Scientist: The target is a DUF4936 domain-containing protein from Cupriavidus: MSDHVFVYFRVPEALATEALPHWHRWMETVAEATGIGGTLMRRPETRAGVQTWMECYADVPPAFDATLAGLWRQSGLDQWVDGERQVEHFIDLDML

The starting minibinder is: MSEEEKFVKKVNWQFAYHLLWNQNLVRAREEGPPYESEEEVKEDARLLKERAAKTFDELIEEGKKIGEKMKKVAEKAKNLMNEKIDDFLN

A model of the two together, with the target as the first chain:
Amino acid sequence: MSDHVFVYFRVPEALATEALPHWHRWMETVAEATGIGGTLMRRPETRAGVQTWMECYADVPPAFDATLAGLWRQSGLDQWVDGERQVEHFIDLDML
Amino acid sequence: MSEEEKFVKKVNWQFAYHLLWNQNLVRAREEGPPYESEEEVKEDARLLKERAAKTFDELIEEGKKIGEKMKKVAEKAKNLMNEKIDDFLN
Repeated sequence: MSDHVFVYFRVPEALATEALPHWHRWMETVAEATGIGGTLMRRPETRAGVQTWMECYADVPPAFDATLAGLWRQSGLDQWVDGERQVEHFIDLDML
Repeated sequence: MSEEEKFVKKVNWQFAYHLLWNQNLVRAREEGPPYESEEEVKEDARLLKERAAKTFDELIEEGKKIGEKMKKVAEKAKNLMNEKIDDFLN
């Protein structure tokens, strides 16, 4: 059984190009602190001038969510986010 | 990790990924932004269903190359995903 963490939020399209390198550095910071390298992606559709971005973390350890939250609070990246940042924790289903 | 175990993890990852995008639409419909109408939400749900179907069809073909059991794992995931998105659309 593996645990995964997904984080999604809105980014104003006008800010997305400027925000992207900050997210690359953010995810490097998360990887350095946790050993978990993530991927960053977005929904292809843009609505009302915003993009929806998602950070994806696979096979996370038990303390990952708390560490991620602590790092996020120190990041200053909430300035780029329109609305709320949602953190969702998933466990693999037994599909066999 | 065996080839089958790697494949099942890949299928589970894709299922969680598409389920998360569906949940994002569920929240957006209830909260409003960035969507201004139910029609916009339903259009994005339809596009999600189309992309998910393509992804799981590719996984079904990949599973066939491993064996019948892995093909069925991918088919099960596709059917579950369709049910989730259809529940949202209807």

Colleague: All structures and binding effects here are computed predictions, with no experimental measurements behind them.

Scientist: With N24S, would the binder hold the target more firmly?

Colleague: No, about as firmly as before, by prediction. In the binder's first helix, serine keeps asparagine's contact with target Y8 and its hydrogen bond to target R43. The starting design remains the template.

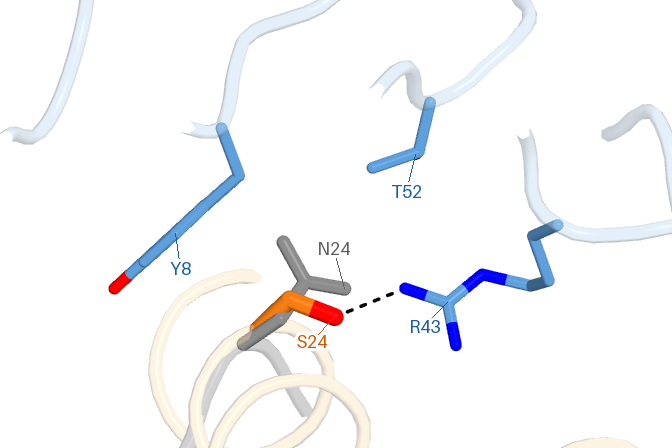
N24S near target Y8, R43 and T52, with the old side chain gray, the new one orange and target residues blue. Each close-up shows one of several predicted models, with close polar atoms joined by dashes; the text counts only contacts that most of the models share.

Scientist: Are K9R and Y17A together tolerated without loss of affinity?

Colleague: No, predicted affinity falls. In the template's first helix, K9 hydrogen-bonds to target S2 and forms salt bridges with target D59 and D92, while Y17 rests against target M41 and M54. This candidate cannot be placed reliably, so its contacts are unknown, and neither substitution can be singled out.

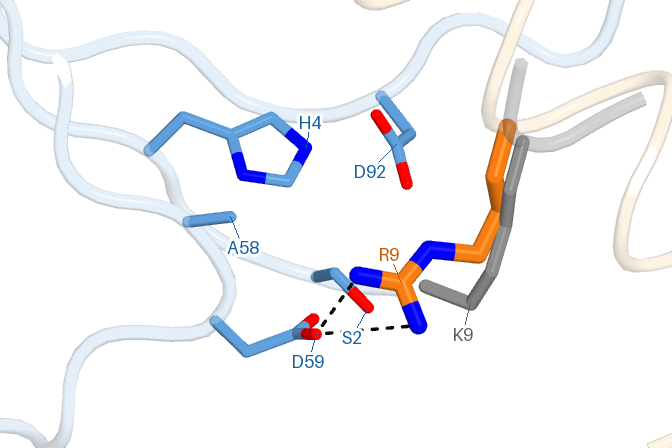
K9R near target S2, D59 and D92.

Scientist: Explain what V8I does to binding.

Colleague: It greatly enhances predicted binding, and this candidate becomes the template. Both side chains reach target L96 from the first helix. Binder Y17 gains target F6 and C56, while binder V73 and K76 lose target M95. Isoleucine adds nonpolar surface, but the contacts hardly explain so large a gain.

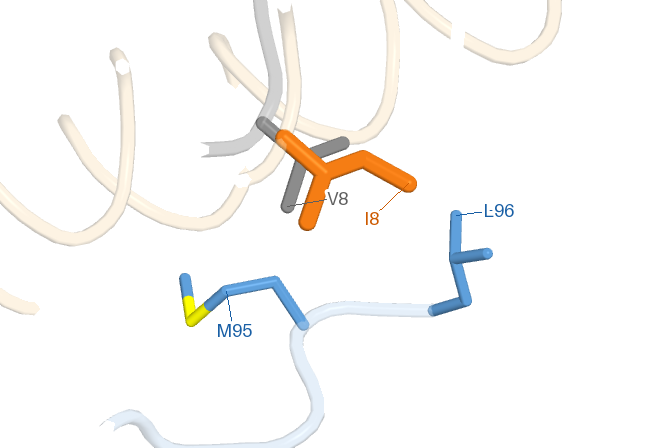
V8I beside target M95 and L96.

Scientist: Would Y17K give a firmer hold?

Colleague: No, the modelled hold is far weaker. Lysine still meets target F6 and M41 but loses target C56. A charged chain is probably a poor replacement for an aromatic ring on this nonpolar patch.

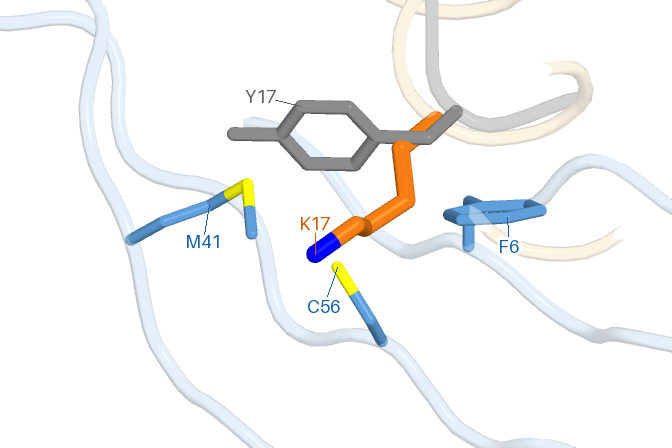
Y17K with target F6, M41 and C56.

Scientist: Is W13H tolerated?

Colleague: No, much of the predicted affinity is lost. The first-helix tryptophan spans target H4, F6, C56, Y57 and A58. With histidine no dependable binding arrangement emerges, plausibly because the smaller, more polar ring cannot cover that surface.

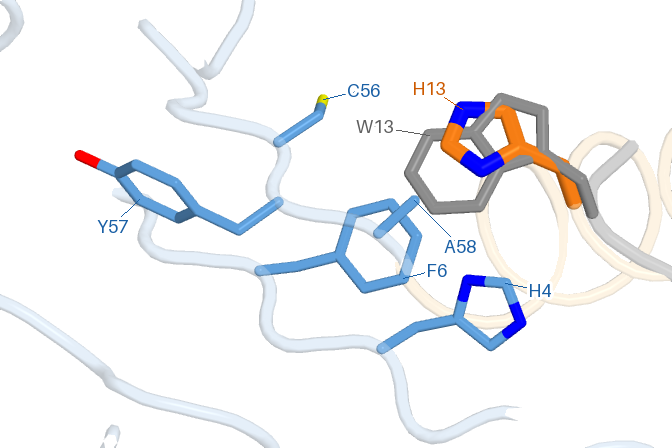
W13H among target H4, F6, C56, Y57 and A58.

Scientist: What do K9Y and K76L do together?

Colleague: They severely impair predicted binding. Binder K9 bonds with target S2 and D59, whereas K76, in the third helix, only grazes target M95 and L96. Losing the salt bridge may matter, but the candidate's placement is uncertain and the two effects cannot be separated.

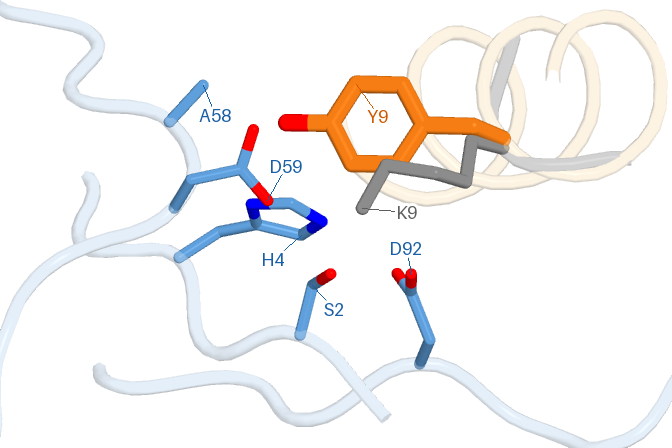
K9Y, overlaid on the template's pose, near target S2, D59 and D92.

Scientist: Would the binder grip more firmly with A77M?

Colleague: No, it is predicted to grip far less firmly. In the third helix, methionine settles against target M95, which alanine scarcely reaches. Elsewhere, binder Y17 loses target C56, and binder E40 loses its salt bridge to target R47. The added bulk may disturb the wider fit.

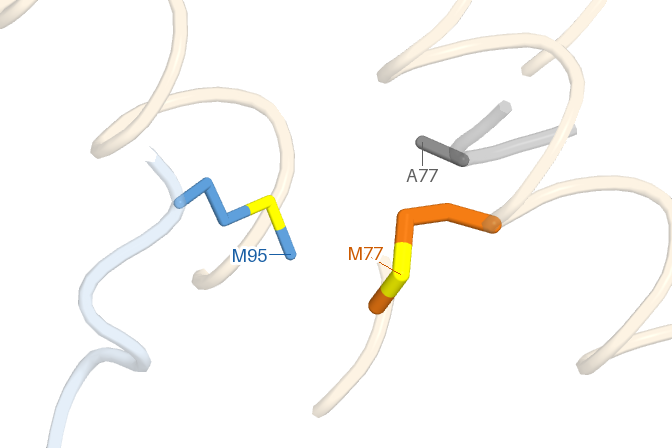
A77M beside target M95.

Scientist: Can the binder take D44L without losing affinity?

Colleague: No, computed affinity drops sharply. This second-helix aspartate sits near the like charge of target E45 but forms a salt bridge with target R47. Leucine touches both and cannot form that bridge. Binder W13 also loses target Y57, and binder Y17 loses target F6 and C56, so the cost may extend beyond the substituted position.

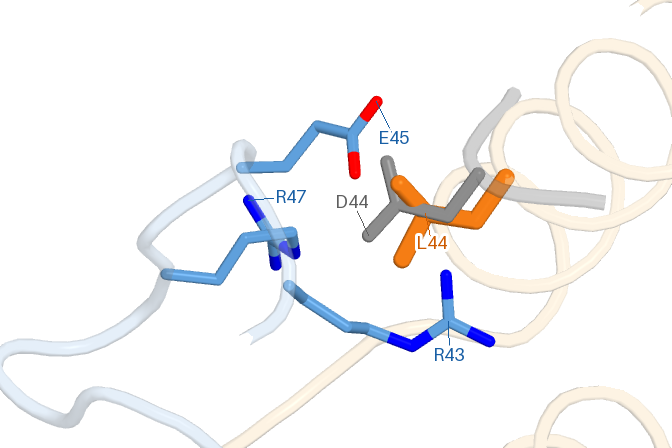
D44L with target R43, E45 and R47.

Scientist: Explain what A16L with N24Q does.

Colleague: The pair enhances predicted binding and joins the template. Leucine puts a larger nonpolar group against target F6 and F90, which alanine already touches. Glutamine keeps the contact with target Y8 and the hydrogen bond to target R43, and also reaches target T52. Either first-helix substitution, or both, could be responsible.

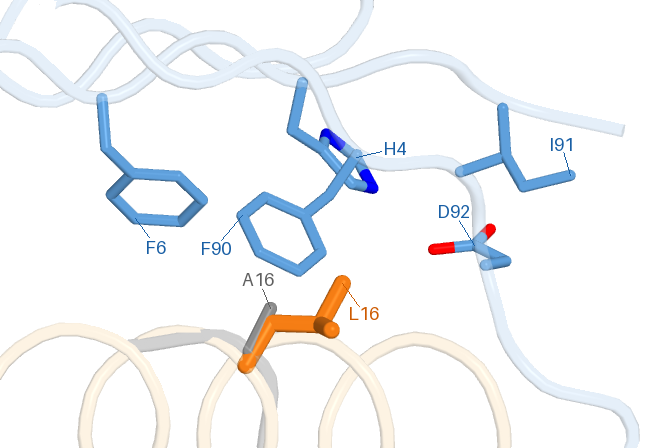
A16L near target H4, F6 and F90.

Scientist: Would K9H plus E43I tighten the hold?

Colleague: No, the predicted hold weakens. Histidine hydrogen-bonds to target D59, replacing lysine's bond to target S2 and salt bridge to target D92. Position 43, in the second helix, only brushes target R47 either way. That suggests K9H as the cause without isolating it.

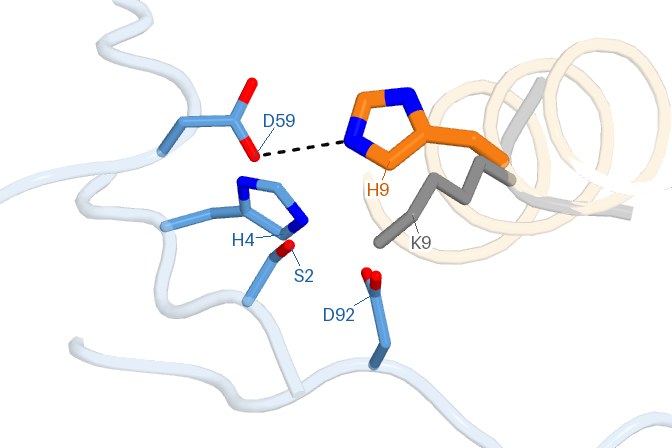
K9H near target S2, D59 and D92.

Scientist: Is L25R tolerated without loss of affinity?

Colleague: No, the expected loss is large. The first-helix leucine lies against target R43, while arginine makes little contact, perhaps because the positive charges repel. Binder Y17 and L20 also lose some of their packing.

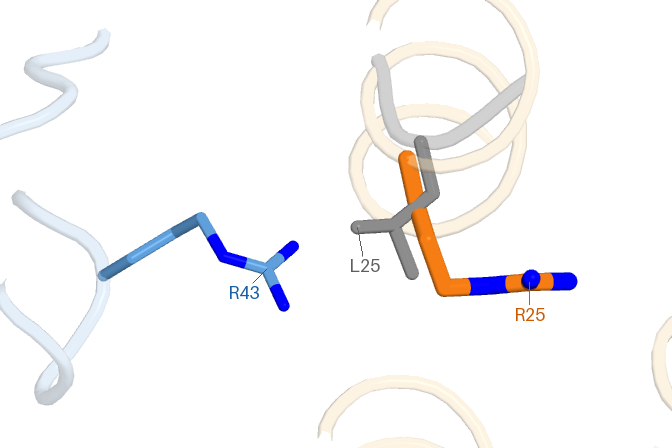
L25R beside target R43.

Scientist: How does L20A affect binding?

Colleague: It greatly enhances predicted binding and is carried forward. From the first helix, leucine contacts target F6, Y8, M54, E88 and F90; alanine keeps only F6 and M54. However, binder L19 now meets target F90, binder Q23 meets target E88, and the backbone of binder P33 hydrogen-bonds to target R10. A smaller side chain may let its neighbours seat better.

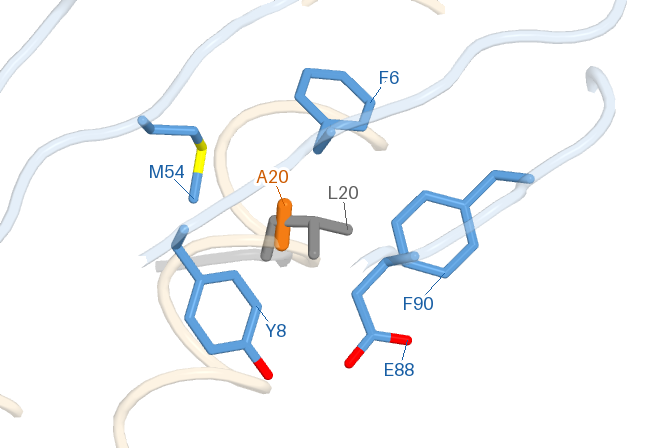
L20A among target F6, Y8, M54, E88 and F90.

Scientist: With Q23T and Y35W, would the binder hold on more firmly?

Colleague: No, the modelled hold is about the same, so the template stays. Threonine preserves the first helix's contact with target E88. In the binder's loop, tryptophan trades target R47 for R10, V50, D82 and G83, hydrogen-bonding to D82. Lost backbone hydrogen bonds at binder W21 and P33 may offset those gains.

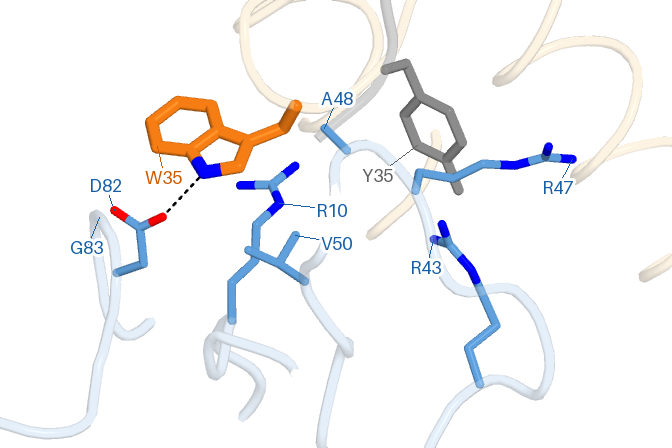
Y35W with target R10, R47, V50, D82 and G83.

Scientist: Are N12K and R51Y tolerated together?

Colleague: No, predicted affinity declines. In the first helix, lysine keeps asparagine's contact with target D92 and hydrogen bond to the target L93 backbone, but shifts its packing from L93 to L96. In the second, tyrosine replaces arginine's salt bridge to target E45 with a hydrogen bond. Either change could contribute.

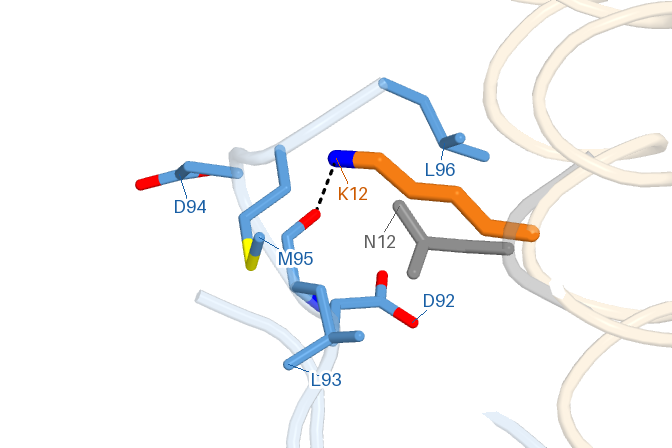
N12K near target D92, L93 and L96.

Scientist: Explain the effect of L16E with E40T.

Colleague: They impair predicted binding. Glutamate gains a hydrogen bond to the target D92 backbone, but puts charge against target F6 and F90 and near D92's own negative charge, a likely penalty. The second-helix threonine makes fuller contact with target R47 than glutamate does. Their separate effects are unknown.

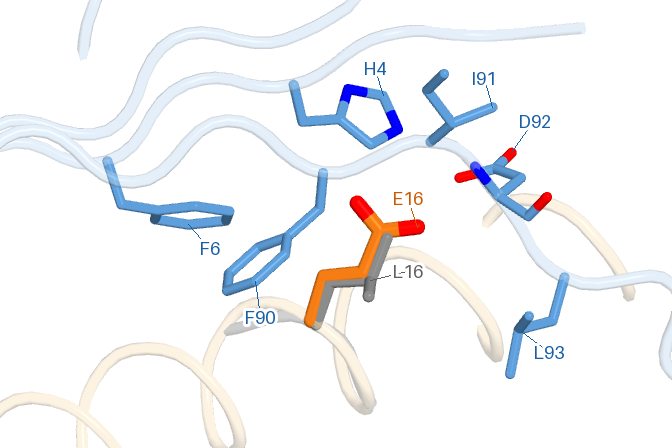
L16E near target H4, F6, F90 and D92.

Scientist: Would I8V make the hold firmer?

Colleague: No, it is predicted to be about as firm, and the template keeps isoleucine. Both residues touch target L96, and binder L80 gains target M95. Isoleucine's earlier advantage apparently depends on the surrounding sequence.

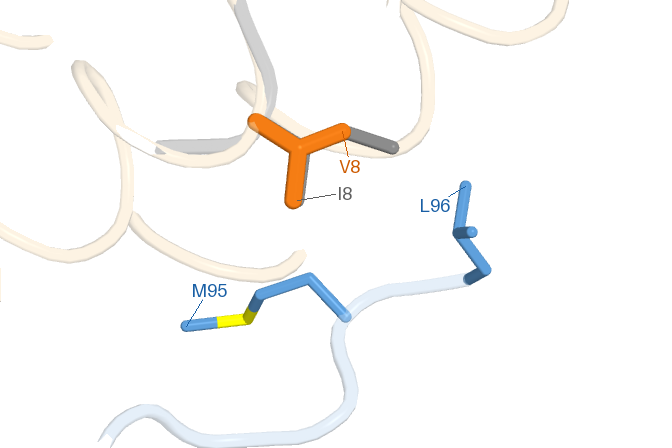
I8V beside target M95 and L96.

Scientist: Is D44L tolerated on the current template?

Colleague: Yes, with predicted affinity about unchanged, though it is not carried forward. Leucine again gives up the salt bridge, now lying against target R43, E45 and R47. Binder E31 gains a salt bridge to target R10, and binder Y35 a hydrogen bond to target D82. These may compensate, but other contacts are lost, so the contrast with the earlier result is not fully explained.

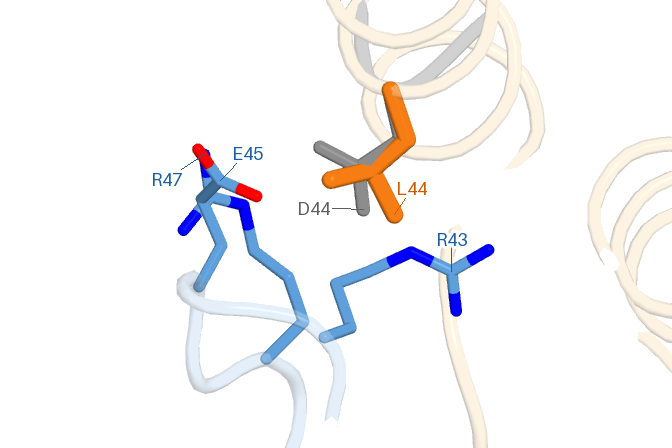
D44L near target R43, E45 and R47.

Scientist: What do N12K and W13E do to binding?

Colleague: They strongly impair predicted binding. Lysine forms salt bridges with target D92 and D94 in place of asparagine's hydrogen bond to target L93. Glutamate loses all of tryptophan's packing and sits near negatively charged target D59. Given W13H, losing the large ring is the likelier cause, though this candidate does not isolate it.

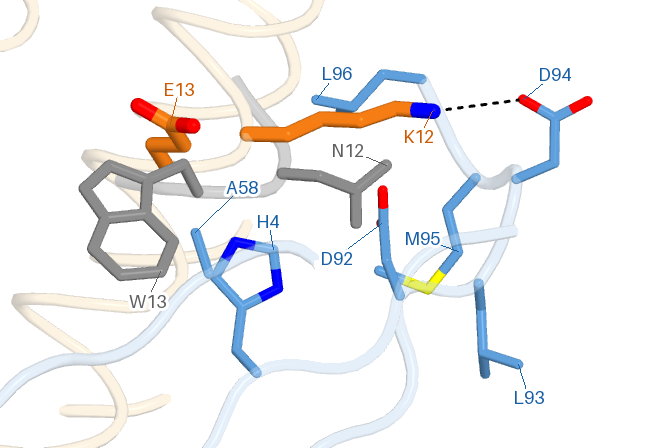
N12K and W13E with target H4, A58, D92, D94 and L96.

Scientist: Which design is best overall?

Colleague: The one carrying V8I, A16L, L20A and N24Q, predicted to bind far better than the start, with a confidently modelled interface: MSEEEKFIKKVNWQFLYHLAWNQQLVRAREEGPPYESEEEVKEDARLLKERAAKTFDELIEEGKKIGEKMKKVAEKAKNLMNEKIDDFLN

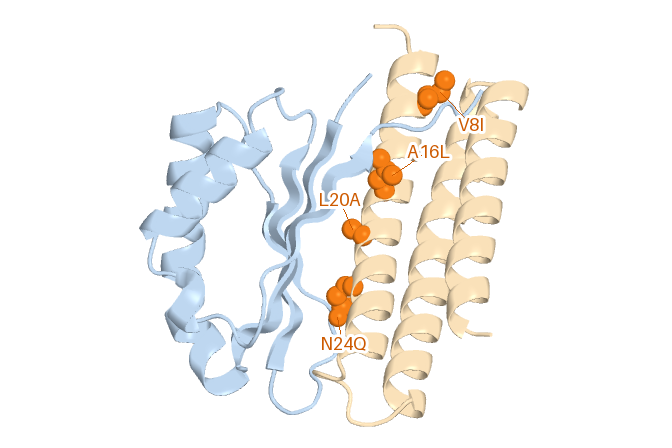
The whole final complex, with the target pale blue, the binder pale orange and side chains that differ from the start as orange spheres.

Scientist: What does this target want from a binder?

Colleague: The predictions favor a first helix that lays nonpolar side chains across the target's strands. Binder W13 and Y17 supply large aromatic rings around target F6 and C56, and binder W21, never varied, covers target T52 and M54. Small alanine is favored at binder position 20, at least alongside L16 and Q24, which help as a pair. Leucine suits binder position 25 against target R43, while isoleucine or valine serves at position 8 in the final setting.

Around that core, the favored design keeps polar links from binder K9, N12, Q24 and R27 to target S2, L93, R43 and E88, respectively, and salt bridges from binder D44 and R51 to target R47 and E45, although the need for D44 depends on context. The predictions argue against shrinking W13, placing charge on the nonpolar patch, setting arginine beside target R43, or enlarging binder A77 to methionine.